# Tuning a nanobody against a DUF4168 protein

The target is a bacterial DUF4168 domain-containing protein.

Target sequence: MSRVTRRGFVALLGTATLCWAVPAFAGSYLDRAALMLQQAATDADFLRARLSDKELARVVHKMASARVDAASHMIVPKEVTQAHPHLLLVLENYERAAEFAKDGRAEKFLIYQQRAQEEERILKGVLKQLGWSLPPVR

Starting nanobody, numbered sequentially: EVKLVESGGGLVQPGGSLRLSCAASGSIFNFYFMGWYRQTPGKQRDLVADISDTGIIEYGDSVKGRFTISRDNTKNTVYLQMNSLKPEDTAVYYCYGESYDNKDYWGQGTQVTVSS

A model of the two together, with the target as the first chain:
């Protein structure tokens, strides 16, 4: 009779732990990462066609900085911990590209846009090795 | 810790030449870009020149044709040959290095004065 009461108490503690652990799974992280990457790439492509427009470069740079800040505060599931530094580096390369465009450094914009694209390929490779892929963004 | 050490600054007459050198020391470290910025009193630092580890070069507009940047990757050293110097070239010249992880490193600066 005493065994049931003690085991019931332990089971309740285990159940409570499982309930609060559910919200931070990899699918939600990957959705946010995919969206940030698409936005950053689209903004950089738009700016590339208009590099003489320093006001546009300033706006794109501010948006890129906001993405880096948002990514640095993301909750990172254990399953994708090794991928997150690569996401940050992609977004930081896009931010740096836009900063160079703002400063009239068109050649460095192109170099850092290319570095962002190369780092995104690395990020996708790391995710694949971990058993994940970025979802499509429409 | 990485240090950038400039040398070669000084006083020179208009039309003269100077050669700046900057050596990187410290941890094993390869810069993506190395180069030079300059700053005159009351102004922001302006690009003079930079060069990538593979030889991609950019010059500031006011120095094109007069200054030549070069780099020795085996010595982790960047050079700036400054010819046909003008009074407008008077500034503090800062060695600069940019790492592959987007960190900027700066030397302490060396004064270049072009005056008759």
């Amino acid at each position: 009779m005493s065994r049931v009461t003690r085991r019931g108490f332990v089971a309740l503690l285990g159940t409570a732990t499982l309930c609060w652990a559910v919200p931070a799974f990899a699918g939600s992280y990957l959705d946010r990462a995919a969206l940030m990457l698409q936005q950053a790439a689209t903004d950089a492509d738009f700016l590339r066609a208009r590099l003489s427009d320093k006001e546009l470069a300033r706006v794109v740079h501010k948006m890129a900085s906001a993405r880096v800040d948002a990514a640095s505060h993301m909750i990172v599931p254990k399953e994708v911990t090794q991928a997150h530094p690569h996401l940050l580096l992609v977004l930081e390369n896009y931010e740096r590209a836009a900063e160079f465009a703002k400063d009239g450094r068109a050649e460095k914009f192109l170099i850092y846009q290319q570095r962002a694209q190369e780092e995104e390929r690395i990020l996708k490779g790391v995710l694949k090795q971990l058993g994940w892929s970025l979802p499509p963004v429409r | 810790e990485v240090k950038l050490v400039e040398s070669g600054g000084g006083l020179v007459q208009p039309g003269g030449s100077l050669r700046l050198s900057c050596a990187a020391s410290g941890s094993i470290f390869n810069f993506y870009f190395m180069g030079w910025y300059r700053q005159t009193p009351g102004k922001q630092r302006d690009l003079v020149a930079d060069i990538s580890d593979t030889g991609i070069i950019e010059y500031g507009d006011s120095v094109k044709g007069r200054f030549t940047i070069s780099r020795d990757n085996t010595k982790n050293t960047v050079y700036l040959q400054m010819n046909s110097l003008k009074p407008e070239d008077t500034a503090v010249y800062y060695c600069y290095g940019e790492s592959y992880d987007n960190k900027d490193y700066w030397g302490q600066g060396t004064q270049v004065t072009v005056s008759s």

All structures and binding outcomes here come from computation, not from experiment.

Round 1. The swaps are F33V + D101F. In the starting design, our first baseline, the binder's Phe33 in CDR1 rests against the target's Lys108, while Asp101 in CDR3 grazes the target's Arg115. Computed binding goes down sharply. The model cannot place the variant reliably, so there are no new contacts to explain the drop or separate the two swaps.

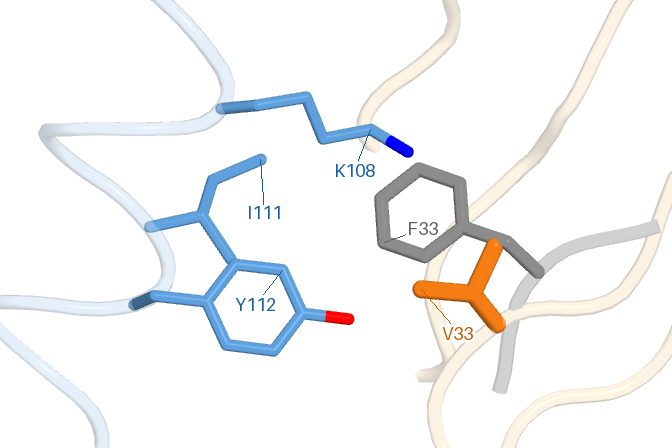
F33V beside the target's Lys108, Ile111 and Tyr112, with the old side chain gray, the new one orange and target residues blue. Here and below, any dashes link polar atoms that lie close in one sampled model; the text follows the consensus of the predictions, so the two can differ.

Round 2. Y100I + D104Y changes two CDR3 residues. Tyr100 makes a backbone hydrogen bond to the target's Arg115, and Asp104 forms a salt bridge with its Arg96. The variant is far less likely to bind, by the model, and its position is uncertain. Losing the negative charge opposite Arg96 is a plausible cause, though Ile100 may contribute.

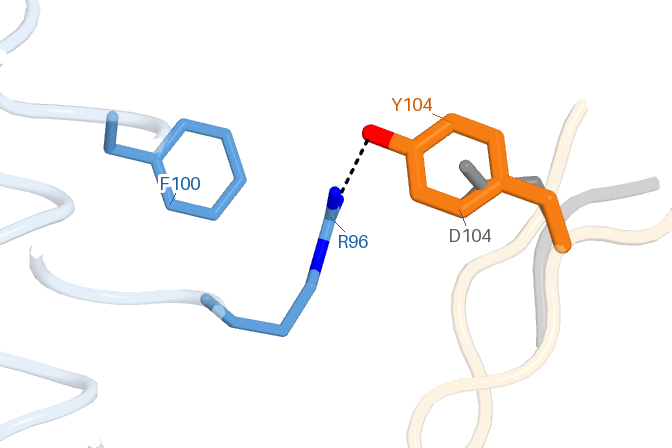
D104Y with the target's Arg96 and Phe100.

Round 3. E98V + N102E also alters CDR3. Glu98 pairs with the target's Arg96 and Lys108 and hydrogen-bonds to its Tyr112; Asn102 hydrogen-bonds to the target's Asn93 and lies against Arg96. Much weaker binding is predicted, with no dependable arrangement of the chains. Valine cannot reproduce glutamate's polar contacts, and Glu102 may be repelled by the target's nearby Glu92.

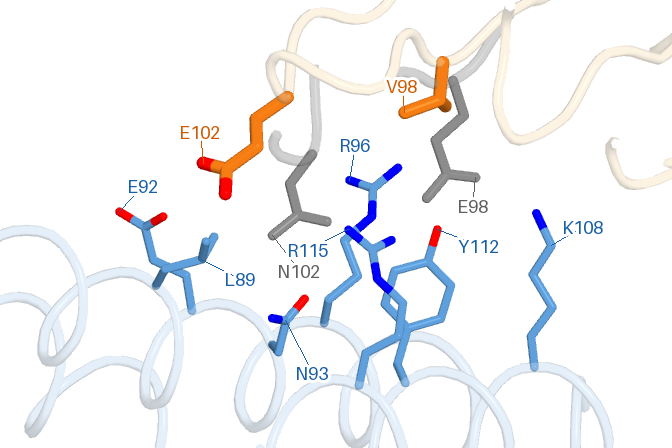
N102E + E98V laid onto the baseline pose, near target residues including Glu92, Asn93, Arg96, Lys108 and Tyr112.

Round 4. F33D + E58Y replaces Phe33, which touches the target's Lys108, and CDR2's Glu58, which both leans on and pairs with Arg105 in a target loop. Computed binding falls steeply, and the model finds no convincing fit. Tyrosine gives up the salt bridge, and an aspartate at 33 might crowd the binder's other acids around Lys108.

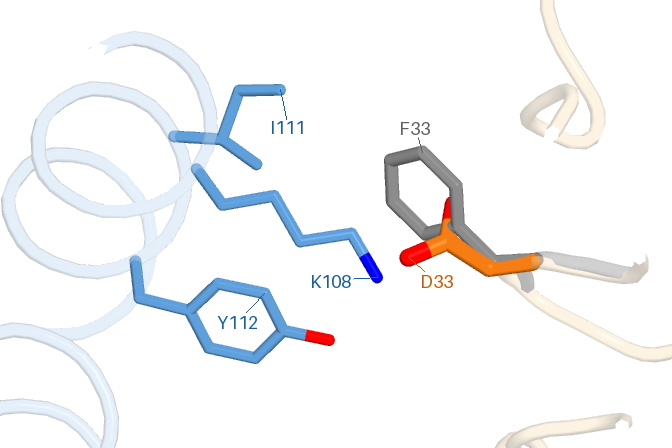
F33D laid onto the baseline pose, facing the target's Lys108, Ile111 and Tyr112.

Round 5. The swaps are Y32W + E98R + Y100V. CDR1's Tyr32 lies across the target's helical Ile111, Tyr112 and Arg115, Glu98 bridges its Arg96 and Lys108, and Tyr100 bonds to Arg115. By the model, this variant is much less likely to bind and has no trustworthy placement. Putting a positive charge between two positive target residues is the natural suspect, although it is not tested alone.

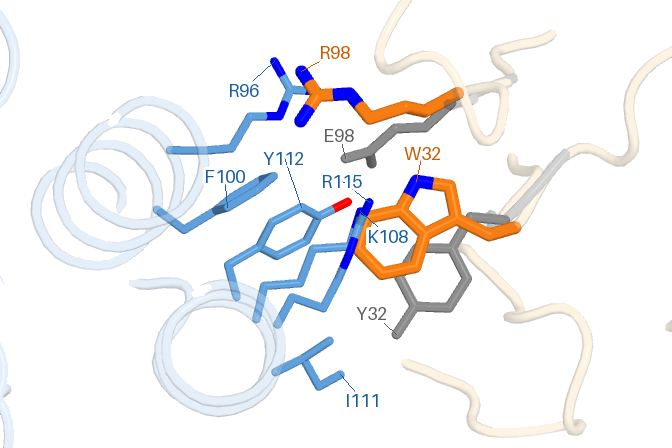
E98R + Y32W laid onto the baseline pose, with target residues including Arg96, Lys108, Ile111, Tyr112 and Arg115.

Round 6. D50H + Y100T replaces CDR2's Asp50, which forms salt bridges with the target's Arg105 and Lys108, along with Tyr100, the partner of its Arg115. The design is predicted to bind far more weakly, and how it would dock is unclear. Histidine is mostly neutral, so it probably cannot hold the two basic side chains as aspartate does.

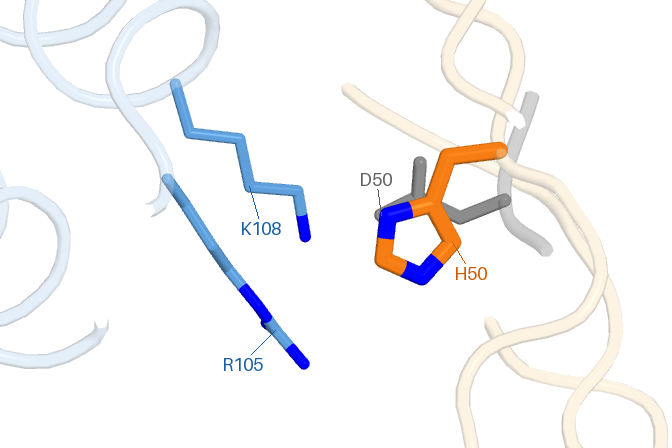
D50H next to the target's Arg105 and Lys108.

Round 7. The swaps are S52T + Y100R + N102L. Ser52 in CDR2 has no lasting target contact, Tyr100 bonds to the target's Arg115, and Asn102 meets its Asn93 and Arg96. Computed binding goes up, and all three swaps enter the baseline. Leu102 nestles against the target's Leu89, Glu92, Asn93 and Arg96, with a backbone hydrogen bond to the last. Arg100 keeps the backbone bond and adds a salt bridge to the target's Glu118, while Thr52 stays out of contact. Elsewhere, Glu58 gains the target's Lys108, Glu98 trades Lys108 for Arg115, and Tyr32 and Ile56 lose their packing on the target's Tyr112 and Ile111, respectively. Leucine's broader coverage of the helix and the added charge pairs may both help.

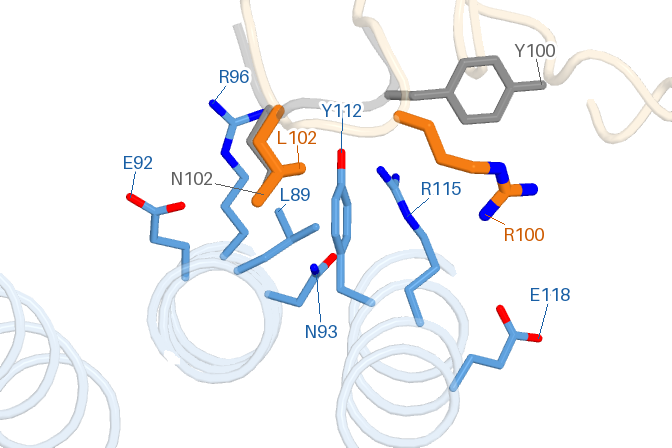
N102L + Y100R with target residues including Leu89, Glu92, Asn93, Arg96, Arg115 and Glu118.

Round 8. F33V is made alone. In the current baseline, Phe33 presses against the target's Lys108, Ile111 and Tyr112. The variant is predicted to bind more tightly and becomes the baseline. Val33 only brushes Tyr112, so added contact does not explain the gain. Perhaps the smaller side chain lets its neighbors settle better. The same swap is part of round 1, which suggests that its effect depends on the residues around it.

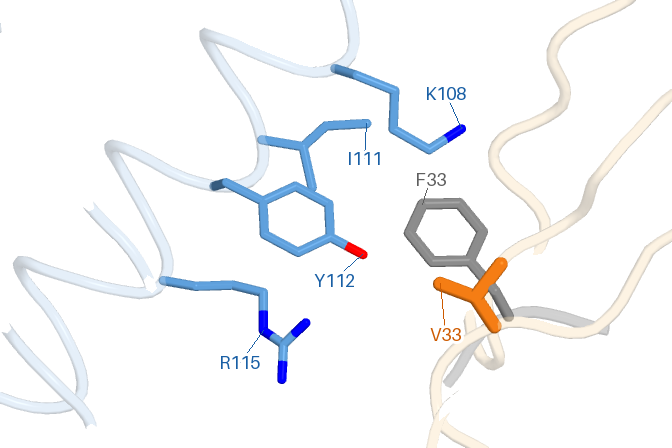
F33V with the target's Lys108, Ile111, Tyr112 and Arg115.

Round 9. The swaps are E58S + E98D + D101G. Glu58 pairs with the target's Arg105 and Lys108, Glu98 pairs with its Arg96 and Arg115 while bonding to and resting on Tyr112, and Asp101 skims its Leu89. Computed binding drops a long way, leaving the docking unresolved. Serine removes a charge, aspartate shortens a reach and glycine may loosen CDR3; any of these could matter.

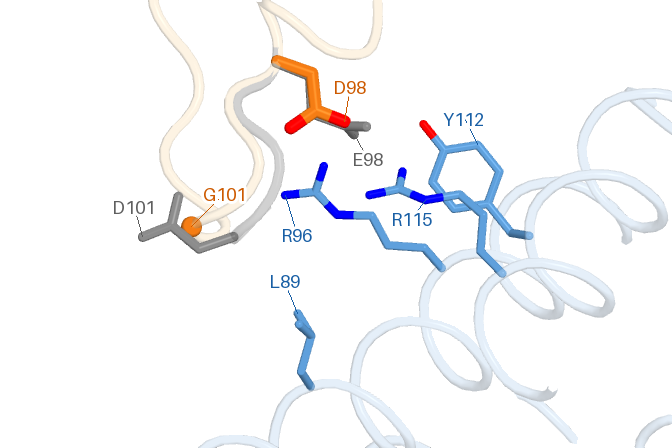
E98D + D101G laid onto the baseline pose, near the target's Leu89, Arg96, Tyr112 and Arg115.

Round 10. D101Q + L102F + D104L alters three CDR3 residues. Asp101 lightly touches the target's Leu89, Leu102 covers the helix from Leu89 to Arg96, and Asp104 pairs with Arg96. The model rates binding far less likely and settles on no clear complex. As in round 2, the acid at 104 is gone, and phenylalanine may also be too bulky for leucine's place.

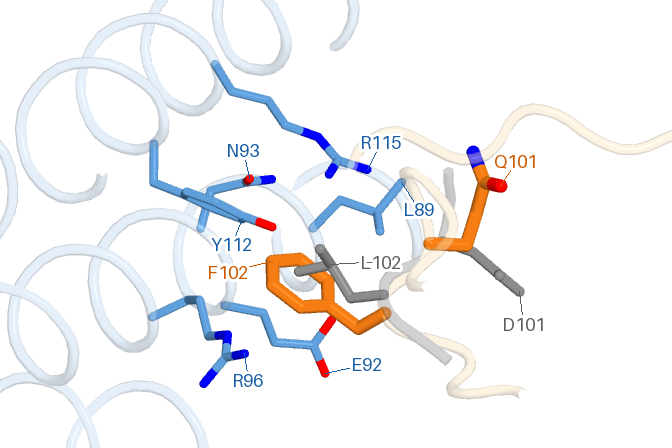
L102F + D101Q with target residues including Leu89, Glu92, Asn93 and Arg96.

Round 11. E98D alone shortens the side chain that contacts the target's Arg96, Tyr112 and Arg115. Computed binding goes down, so Glu98 stays. Asp98 keeps the Arg96 salt bridge and both contacts with Tyr112 but loses Arg115, while Val33 picks up packing against the target's Lys108. Since the charge is unchanged, glutamate's extra methylene probably matters for reach.

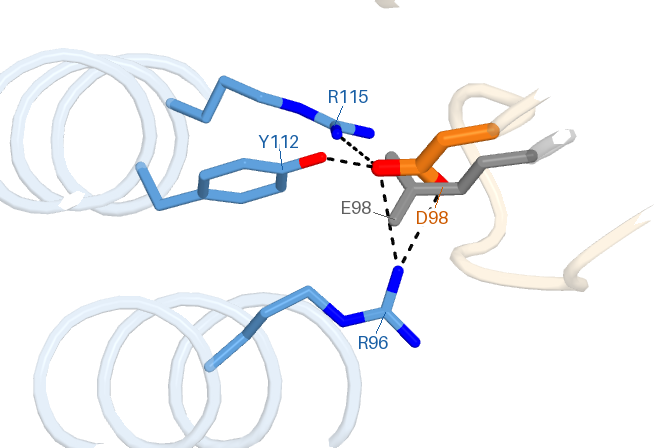
E98D among the target's Arg96, Tyr112 and Arg115.

Round 12. M34W + S99T changes one residue in CDR1 and one in CDR3, neither in steady contact with the target. Tighter binding is predicted, and both swaps join the baseline. The new residues make no steady contact either, so the contacts leave this gain unexplained. One or both may support the binding loops from within.

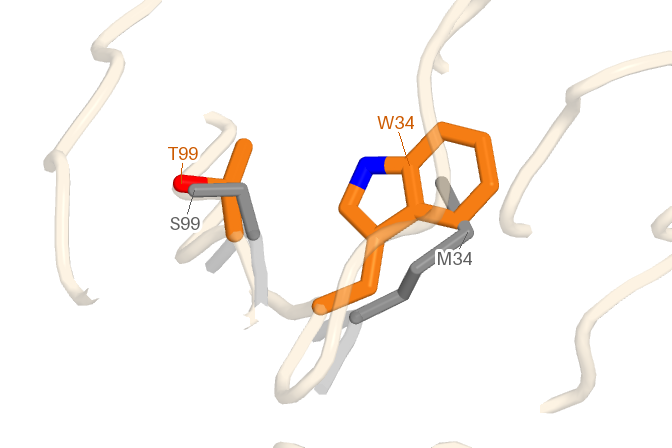
S99T + M34W, with no target residue close enough to draw.

Round 13. N30G removes a CDR1 side chain that has no regular contact with the target. Computed binding is essentially unchanged, and the baseline keeps Asn30. Gly30 also stays clear of the target, suggesting that this side chain contributes little.

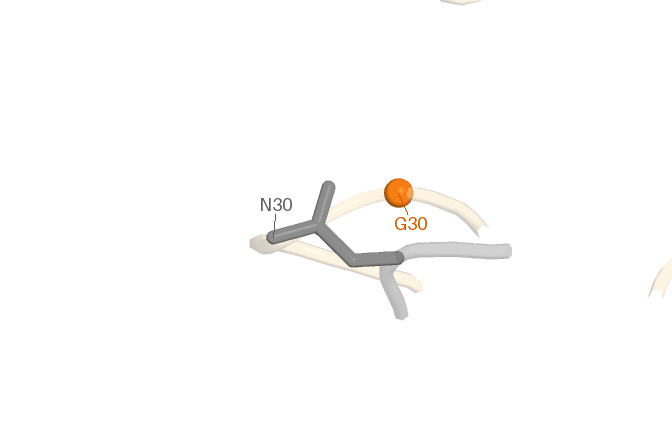
N30G, with no target residue near enough to show.

Round 14. I57T + D101F replaces CDR2's Ile57, which has no steady target contact, and Asp101, which grazes the target's Leu89. The variant is about as likely to bind, by the model, and neither swap is kept. Thr57 just reaches the target's Glu107, and Phe101 sits against Leu89. These contacts appear too peripheral to help, or else the swaps offset each other.

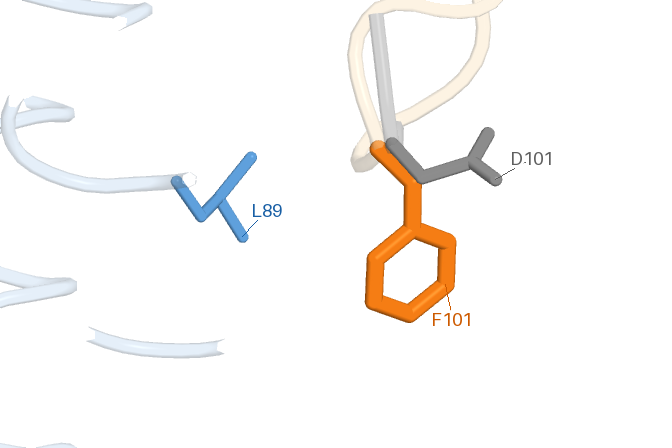
D101F beside the target's Leu89.

Round 15. D50E + E98D lengthens one acid and shortens another. Asp50 pairs with the target's Arg105 and Lys108, and in this baseline Glu98 engages its Arg96 and Tyr112. Predicted binding is much weaker, with no reliable pose. Both charges survive, so their placement is the likely problem. E98D alone costs less in round 11, hinting that length matters at 50 too, although the baseline has since changed.

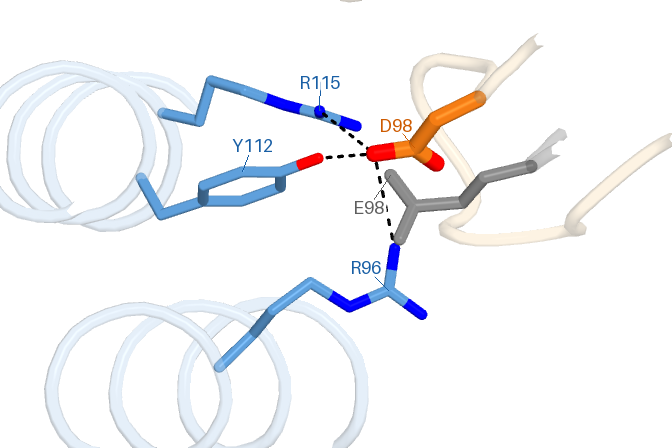
E98D with the target's Arg96, Tyr112 and Arg115.

Round 16. D50S + L102I changes Asp50, the partner of the target's Arg105 and Lys108, and Leu102, which lies on its Leu89, Glu92, Asn93 and Arg96. Computed binding goes down greatly, and the variant cannot be placed with confidence. Serine cannot form the salt bridges, and isoleucine, branching closer to the backbone, may fit the helix less well.

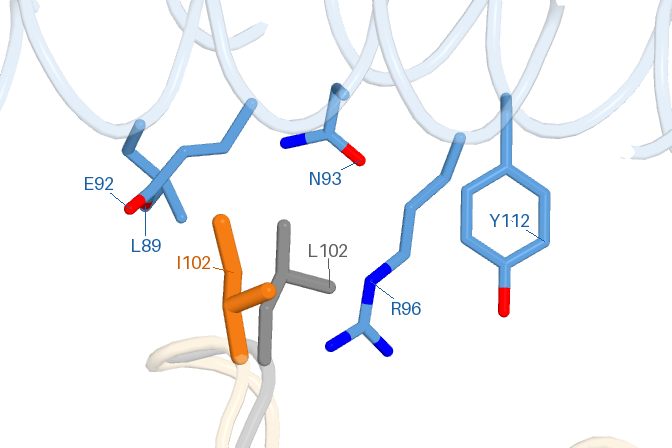
L102I laid onto the baseline pose, against target residues including Leu89, Glu92, Asn93 and Arg96.

The best design is the baseline from round 12, carrying F33V + M34W + S52T + S99T + Y100R + N102L. It is predicted to bind far more tightly than the start, with a confidently modelled interface.

Final nanobody: EVKLVESGGGLVQPGGSLRLSCAASGSIFNFYVWGWYRQTPGKQRDLVADITDTGIIEYGDSVKGRFTISRDNTKNTVYLQMNSLKPEDTAVYYCYGETRDLKDYWGQGTQVTVSS

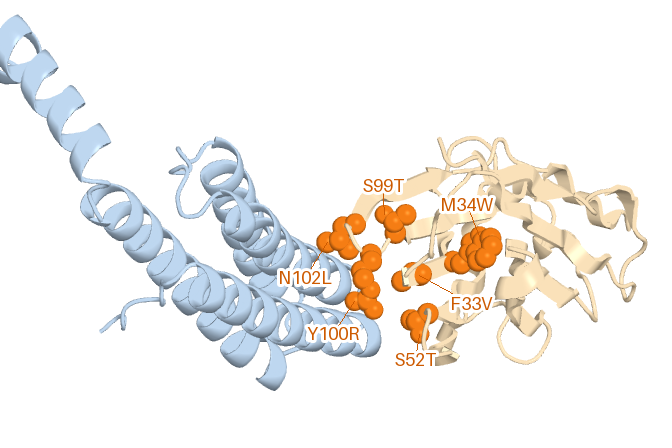
The final complex, with the target pale blue, the binder pale orange and side chains that differ from the start as orange spheres.

Against this positively charged surface, the predictions favor precisely placed acids. The binder's Asp50 and Glu58 pair with the target's Arg105 and Lys108, while Glu98 and Asp104 pair with its Arg96, and Glu98 also holds its Tyr112. Around these, the binder's Leu102 covers the helix from Leu89 to Arg96, Tyr32 rests on Arg115, and Ile56 again meets Ile111. The framework contributes too, with Tyr37 hydrogen-bonding to the target's Arg105 and Leu47 lying against it.

In this setting the model also prefers valine to phenylalanine at binder position 33, and favors Trp34 with Thr99. Arg100 arrives with a gain, but its contacts are not among those of the final interface. Positions 30, 57 and 101 look more tolerant.

The predictions argue against neutralizing, reversing or resizing the four acids, and against replacing Leu102 with phenylalanine or isoleucine. Of these cautions, only the one against shortening Glu98 rests on a single swap; the others are inferred from swaps made together.